User: The target is a metal-sensing transcriptional repressor from Comamonadaceae: MSMVKDEAGKKALCDRLARVEGQLRGLQKLIQAEAESEKVAQQMTAARKALDKAFFALVATLIAEGQVDSDEVAALLLRFA

The starting antibody Fv is: VH: EVQLQQSGPVLVKPGASVKISCKASGYTFTRLSMHWVRQSNGKSLEWIGRINPKNGETSYKHNFKDKASLTVDKSSSTAYMELHSLTSEDSAVYYCARSFLNYWGQGTTLTVSS VL: QAVVTQESALTTSPGETVTLTCRSSTGAITKRHLVNWVQEKPDHLFTGLIAGTRIQLPGVPARFSGSLIGDKAALTITGAQTEDEAIYFCALEEDKRLVFGGGTKLTVL

The predicted pose of the binder on its target:
């Protein structure tokens, strides 16, 4: 299966990942500051949802480019989503 | 731009066979399977079958196994559906649709009338 | 043979959130299934909205999202607009076969 080759597409995906990275750094600071467990859980859930969105953006890009076997894209979704 | 261009409307008598074409452009034809779907009286959609253009592998809804034959021509990026032994019950609009159903052909109206 | 069921009709208003559902007669729809959502507008204009249950297709307005809710697949329109008045079909993919639901007529008043 080929990766995303479009430069704008790659940048968009990496920007989403950079946002998730920032959220995880903020989460570490909350834990170190002994924040309320609900606040930590809320931030952790937000980061998990943001990472899921990055994964779905990757798959949407593969579908739009139409350069990857549709059976392989379907298998990717069934195994890793 | 992805496009699926279907052949024009067809009027035939009962017992005939017809072949509907779906020419694809704007993507790599052999990478994505093609579905065929019909819509009777502007109502529900009925899946007929799919074909993988890479290797010709097909799957059909059971009641279409003897009614429909799906093929492709890789060199022209065209999918075909042949319908056999037509009756008035087969009158409908027939569509090709790419895998994940994000792009559809414009439809081919089939009228079977005595 | 599976039967896929959708609401026959739903009515909403501009700005409201509405959720359309898709249920299988053979059991729960889960992550082991792929559900596609398609919009039909007048003159048989078919447009894909959601692929693989949750994937918003490129060019589709952000207000459309797909999810699993309980044992059903769902299409949610957050902040419905008058142009969203259409018929919406779900298609359940299992073992390289599709089954369409009967379609939901959405009215936006």
């Amino acid at each position: 299966m080929s990766m995303v080759k479009d430069e704008a597409g790659k940048k968009a995906l990496c920007d989403r990942l950079a946002r998730v990275e920032g959220q995880l750094r903020g989460l570490q600071k909350l834990i170190q500051a002994e924040a309320e467990s609900e606040k930590v859980a809320q931030q952790m859930t937000a980061a998990r949802k943001a990472l899921d969105k990055a994964f779905f953006a990757l798959v949407a890009t593969l579908i739009a480019e139409g350069q990857v076997d549709s059976d392989e894209v379907a298998a990717l979704l069934l195994r890793f989503a | 731009e992805v496009q699926l261009q279907q052949s024009g409307p067809v009027l035939v008598k009962p017992g005939a066979s017809v072949k509907i074409s779906c020419k694809a452009s704007g993507y790599t034809f052999t990478r994505l399977s093609m579905h065929w779907v019909r819509q009777s009286n502007g109502k529900s959609l009925e899946w007929i079958g799919r074909i993988n253009p890479k290797n010709g592998e097909t799957s059909y809804k059971h009641n279409f196994k003897d009614k429909a034959s799906l093929t492709v021509d890789k060199s022209s990026s065209t999918a075909y559906m042949e319908l056999h032994s037509l009756t008035s019950e087969d009158s409908a609009v027939y569509y090709c649709a790419r895998s994940f159903l994000n792009y559809w052909g414009q439809g081919t109206t089939l009228t079977v009338s005595s | 043979q599976a039967v896929v069921t959708q609401e026959s009709a739903l009515t909403t208003s501009p700005g409201e959130t509405v959720t359309l559902t898709c249920r299988s007669s053979t059991g729960a729809i889960t992550k082991r299934h792929l559900v596609n959502w398609v919009q039909e507008k007048p003159d048989h204009l078919f447009t894909g909205l959601i692929a693989g249950t949750r994937i918003q297709l490129p060019g589709v307005p952000a207000r459309f999202s797909g999810s699993l809710i309980g044992d059903k697949a769902a299409l949610t329109i957050t902040g419905a607009q008058t142009e969203d008045e259409a018929i919406y079909f779900c298609a359940l993919e299992e073992d390289k076969r599709l089954v369409f639901g009967g379609g939901t007529k959405l009215t936006v008043l």

All structures and binding outcomes here are computed, not measured. Numbering each chain sequentially, with H: for heavy, L: for light and no prefix for the target, what do L:K31S and L:L34F do?

Expert: Predicted binding is improved, making this the current lead. L:S31 gives up a faint contact with L78 and A81, while L:F34 keeps A74 and L77 and trades L78 for V73. An aromatic ring plausibly suits this nonpolar helical patch, but the pose also shifts, bringing H:S33 into hydrogen bonds with D69, so the cause is uncertain.

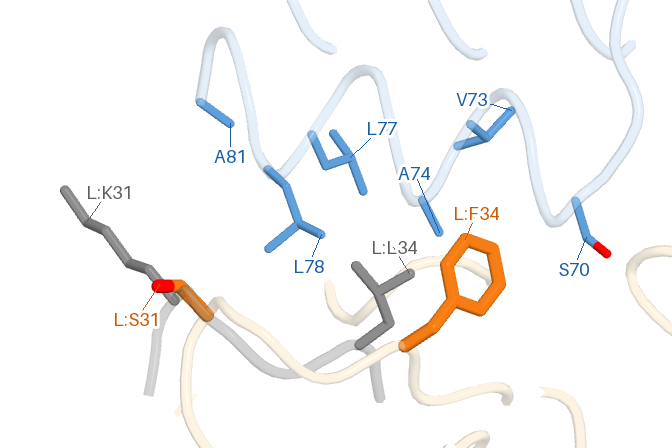
L:L34F and L:K31S near V73, A74, L77 and L78, with old side chains gray, new ones orange and target residues blue. Here and below, any dashes link polar atoms that lie close in one sampled model; only those that persist from model to model count as bonds in the text.

User: What about H:Y27W with L:P58I?

Expert: This variant is predicted to bind more tightly, and both mutations carry forward. L:P58 rests against A64, whereas isoleucine reaches A60 too, possibly covering more of the surface these small alanines leave open. Neither ring at H:27 makes a lasting target contact.

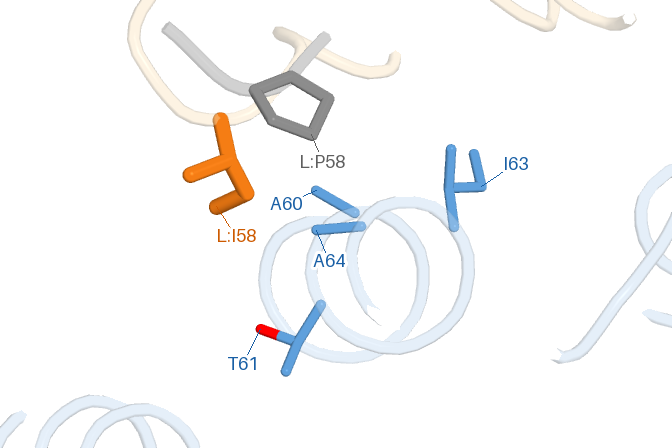
L:P58I beside A60 and A64.

User: And H:F100V with H:N102D?

Expert: The pair is predicted to boost binding and joins the current lead. H:F100 spans I63, V68, D69, S70 and V73, but valine keeps only S70; H:102 grazes I63 either way. Elsewhere, H:R98 gains a hydrogen bond to the I63 backbone and H:R50 a salt bridge to D69. Removing bulk may let these polar groups settle into place.

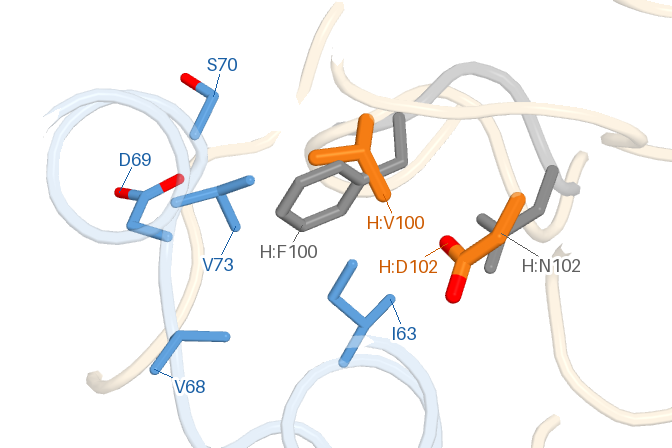
H:F100V and H:N102D with I63, V68, D69, S70 and V73.

User: How do H:S33T and L:E93D fare?

Expert: Predicted binding is essentially unchanged, so the current lead stays. Threonine preserves serine's backbone and side-chain hydrogen bonds to D69, and either acid at L:93 only brushes S70. The salt bridge from H:R50 to D69 disappears without evident net cost.

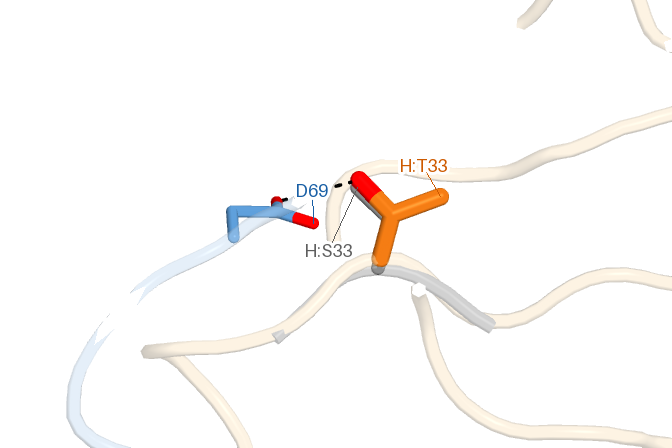
H:S33T beside D69.

User: What happens with H:L32V, H:S33T, H:V100N and H:L101T?

Expert: The variant is predicted to bind better and becomes the current lead. H:N100 keeps S70, adds contact with I63 and hydrogen-bonds to the V68 backbone. An amide suits a loop with available backbone groups, although its contribution is not isolated here. H:V32 retains V68 and D69 but releases G66, which H:W27 now meets. H:T33 keeps its bonds to D69, H:101 still has no stable target contact, and H:D102 settles against I63.

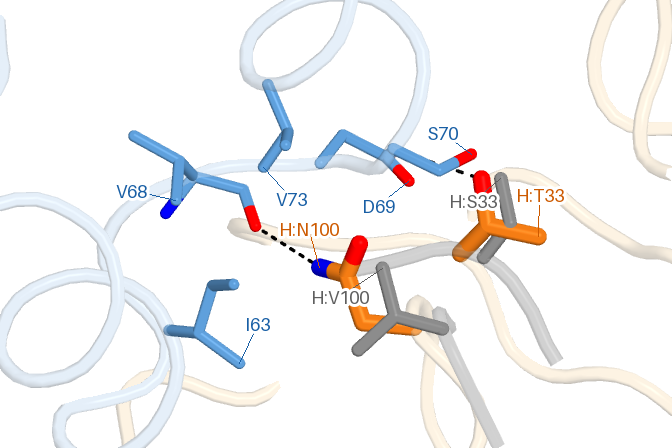
H:V100N and H:S33T with I63, V68, D69 and S70.

User: What about H:R98L and L:Q56N?

Expert: Predicted binding is greatly reduced. H:R98 donates hydrogen bonds to the backbone of I63 and A64, near a helix end, which leucine's side chain cannot do. H:V32 also loses V68 and D69. Since L:56 only skims A60 before and after, losing arginine is the likelier cause.

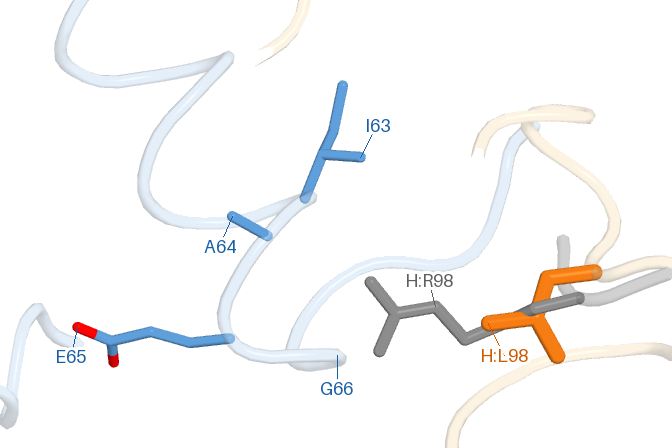
H:R98L near I63 and A64.

User: And H:W27Y with L:I58P?

Expert: Restoring these starting residues is predicted to diminish binding. Tyrosine exchanges tryptophan's packing against G66 for a glancing touch on E65, and proline keeps A60 and A64 but misses T61. Lost coverage at either site could be responsible.

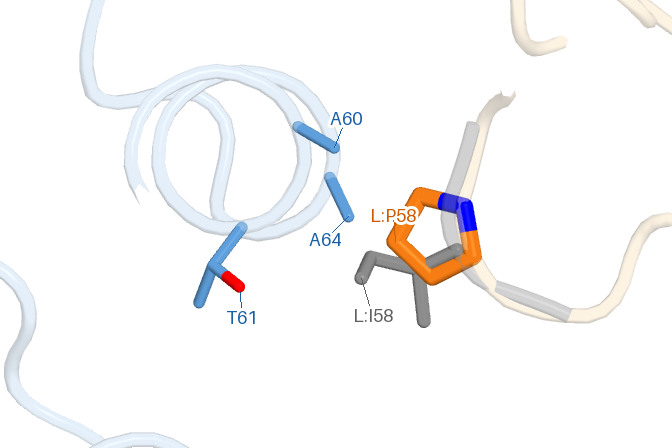
L:I58P beside A60, T61 and A64.

User: What do H:W27S and H:V32R do?

Expert: This variant is predicted to bind more weakly. H:S27 loses G66. H:R32 reaches G66 and bonds to the backbone of I63 and V68, but valine's packing against V68 and D69 goes, as does the bond from H:S99 to S70. The new hydrogen bonds apparently fail to repay those losses.

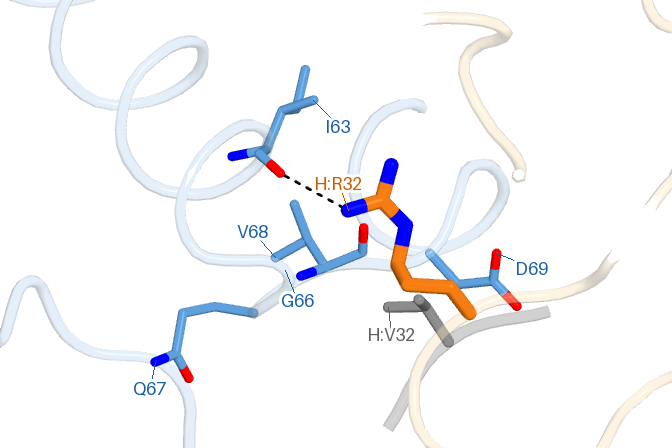
H:V32R among I63, G66, V68 and D69.

User: How about H:W27N, H:R31Y, H:R98L and H:S99Y?

Expert: The combination is predicted to bind far worse. In the current lead, H:W27 covers G66, H:R31 bonds to S2 and Q67 and pairs with E72, H:R98 holds I63 and A64, and H:S99 bonds to D69 and S70. Disrupting this largely polar network is a plausible cause, but the variant cannot be placed reliably, so its contacts are unknown.

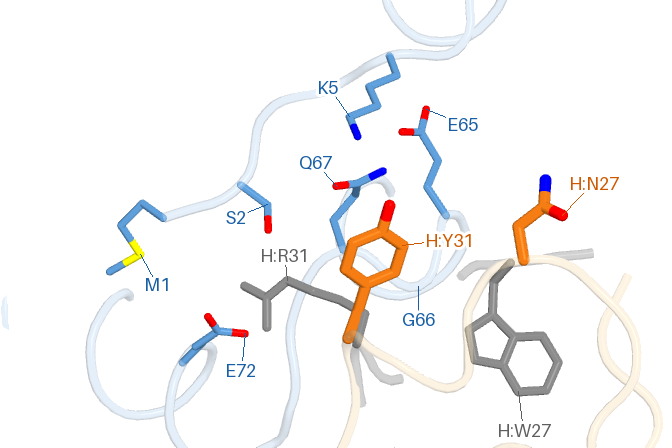
H:R31Y and H:W27N with S2, G66, Q67 and E72.

User: What comes of L:R32Q and L:L57Y?

Expert: Predicted binding is reduced. The long L:R32 side chain lies against L78, which the shorter glutamine hardly reaches. Leucine and tyrosine at L:57 both contact I63, so the contacts do not reveal whether the ring adds a penalty.

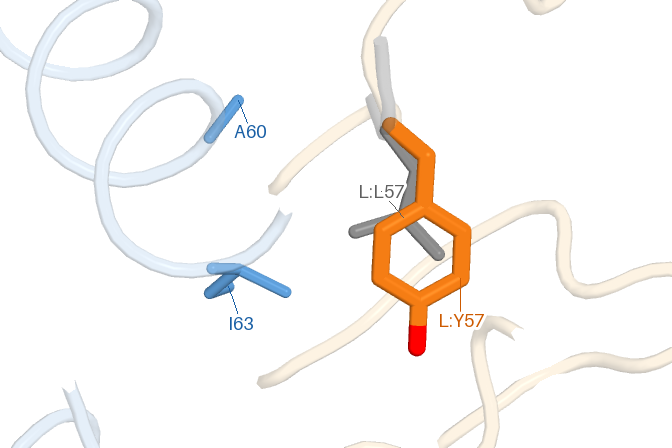
L:L57Y near A60 and I63.

User: And H:R31S, H:D102Y, L:F34D and L:L57D?

Expert: Together they are predicted to diminish binding sharply. No dependable pose emerges, leaving only the old contacts as a guide. L:F34 covers A74, L77 and L78, and L:L57 meets I63, all nonpolar places where burying aspartate should be costly. Serine also cannot replace the salt bridge from H:R31 to E72, and tyrosine adds bulk where H:D102 meets I63.

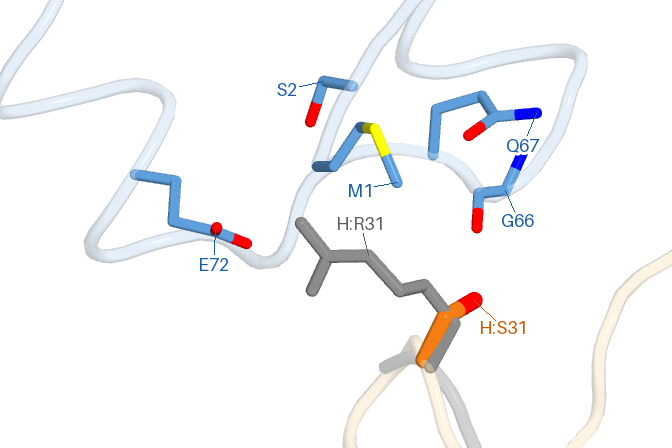
H:R31S, overlaid on the current lead's pose, near S2, Q67 and E72.

User: What about H:R98N with L:G52A?

Expert: The variant is predicted to bind worse. Asparagine can donate hydrogen bonds, yet those to I63 and A64 vanish, suggesting that arginine's reach matters. H:V32 also loses V68. L:A52 adds only a faint touch on V73 to glycine's marginal contact with L77.

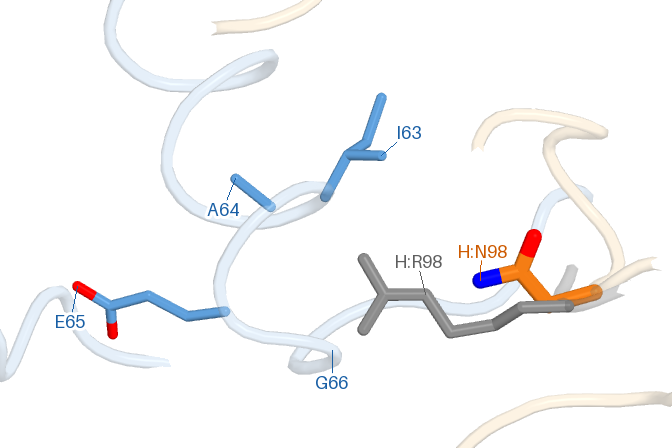
H:R98N near I63 and A64.

User: How do H:W27S and L:I55L compare?

Expert: They reduce predicted binding. Serine again loses G66, though H:V32 picks it up. L:L55 keeps V59 and L77 but trades A60 and I63 for F56. Isoleucine's branching may fit better between the helices, but that cannot be separated from the loss of tryptophan.

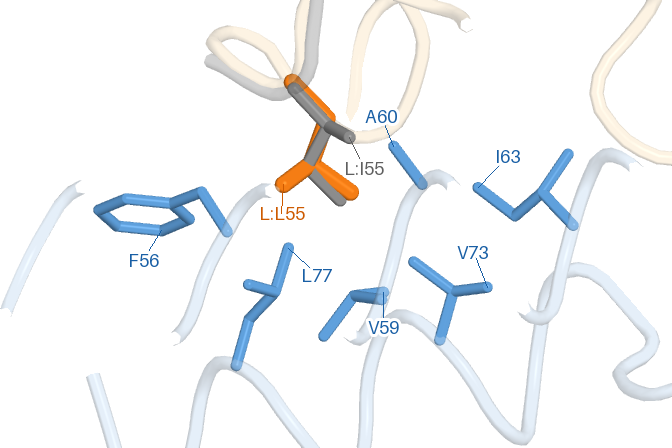
L:I55L among F56, V59, A60, I63 and L77.

User: What do H:V32L, H:D102S, L:F34Y and L:E93R do?

Expert: This variant is predicted to bind much more weakly. L:R93 gains a salt bridge to D71 but forfeits glutamate's hydrogen bond to S70. L:Y34 leaves L78 for S70 and V73, H:S102 nearly loses I63, and H:L32 takes G66 as H:W27 lets go. The links from H:R98 to A64 and L:K96 to D69 also break. One attractive charge pair seemingly cannot offset so much rearrangement.

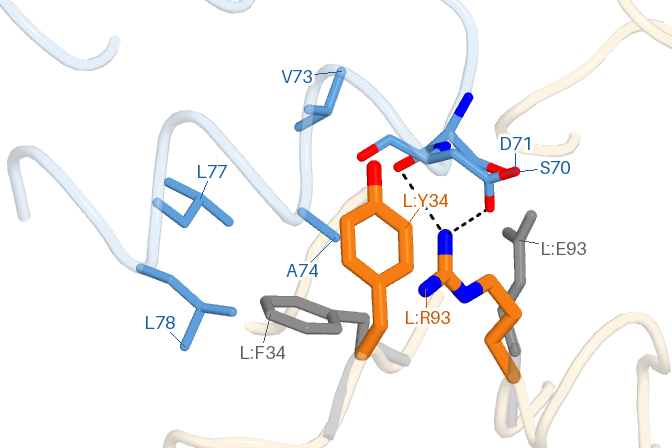
L:F34Y and L:E93R with S70, D71, V73 and L78.

User: And H:W27F, H:R98T, H:S99G and L:I58L?

Expert: Predicted binding is severely reduced. H:F27 only grazes G66, H:T98 loses the bonds to I63 and A64, H:G99 loses those to D69 and S70, and L:L58 keeps A64 without A60 or T61. Every site gives something up, so none can be singled out.

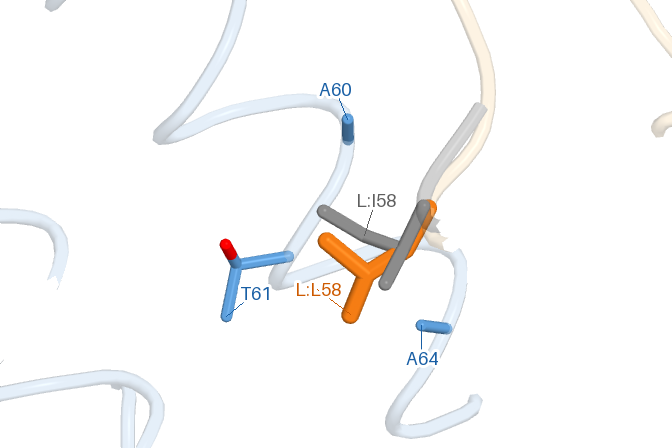
L:I58L beside A60, T61 and A64.

User: Which design is best overall, and what does this target want?

Expert: The best is predicted to bind far better than the start, with a confidently modelled interface. It carries H:Y27W, H:L32V, H:S33T, H:F100N, H:L101T, H:N102D, L:K31S, L:L34F and L:P58I: VH: EVQLQQSGPVLVKPGASVKISCKASGWTFTRVTMHWVRQSNGKSLEWIGRINPKNGETSYKHNFKDKASLTVDKSSSTAYMELHSLTSEDSAVYYCARSNTDYWGQGTTLTVSS VL: QAVVTQESALTTSPGETVTLTCRSSTGAITSRHFVNWVQEKPDHLFTGLIAGTRIQLIGVPARFSGSLIGDKAALTITGAQTEDEAIYFCALEEDKRLVFGGGTKLTVL

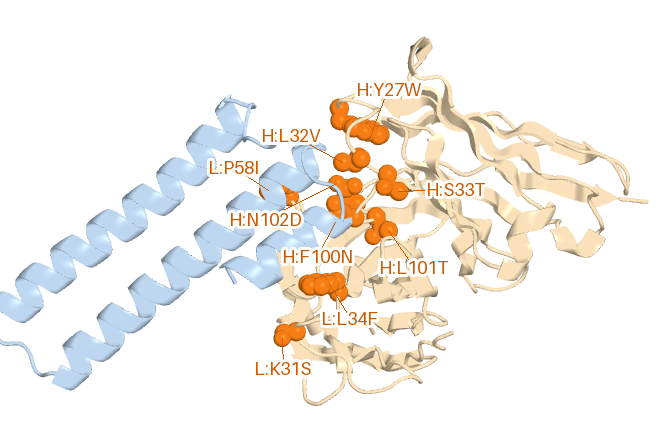
The final complex, with the target pale blue, the binder pale orange and side chains differing from the start as orange spheres.

The predictions favor a largely polar heavy-chain grip from I63 to S70: arginine at H:98 for the helix-end backbone, small hydroxyl side chains at H:33 and H:99 for D69, and compact asparagine at H:100. H:W27 and H:V32 cover the loop, and H:R31 reaches E72.

On the helices, they favor hydrophobic L:F34, L:I55, L:L57 and L:I58, flanked by L:R32 against L78, L:E93 bonding to S70 and L:K96 pairing with D69 and D71.

They argue against replacing H:R98, shrinking H:W27, putting acids at L:34 and L:57, or gaining a polar bond at the expense of existing packing. Because every variant combines mutations, these single-position preferences remain inferences.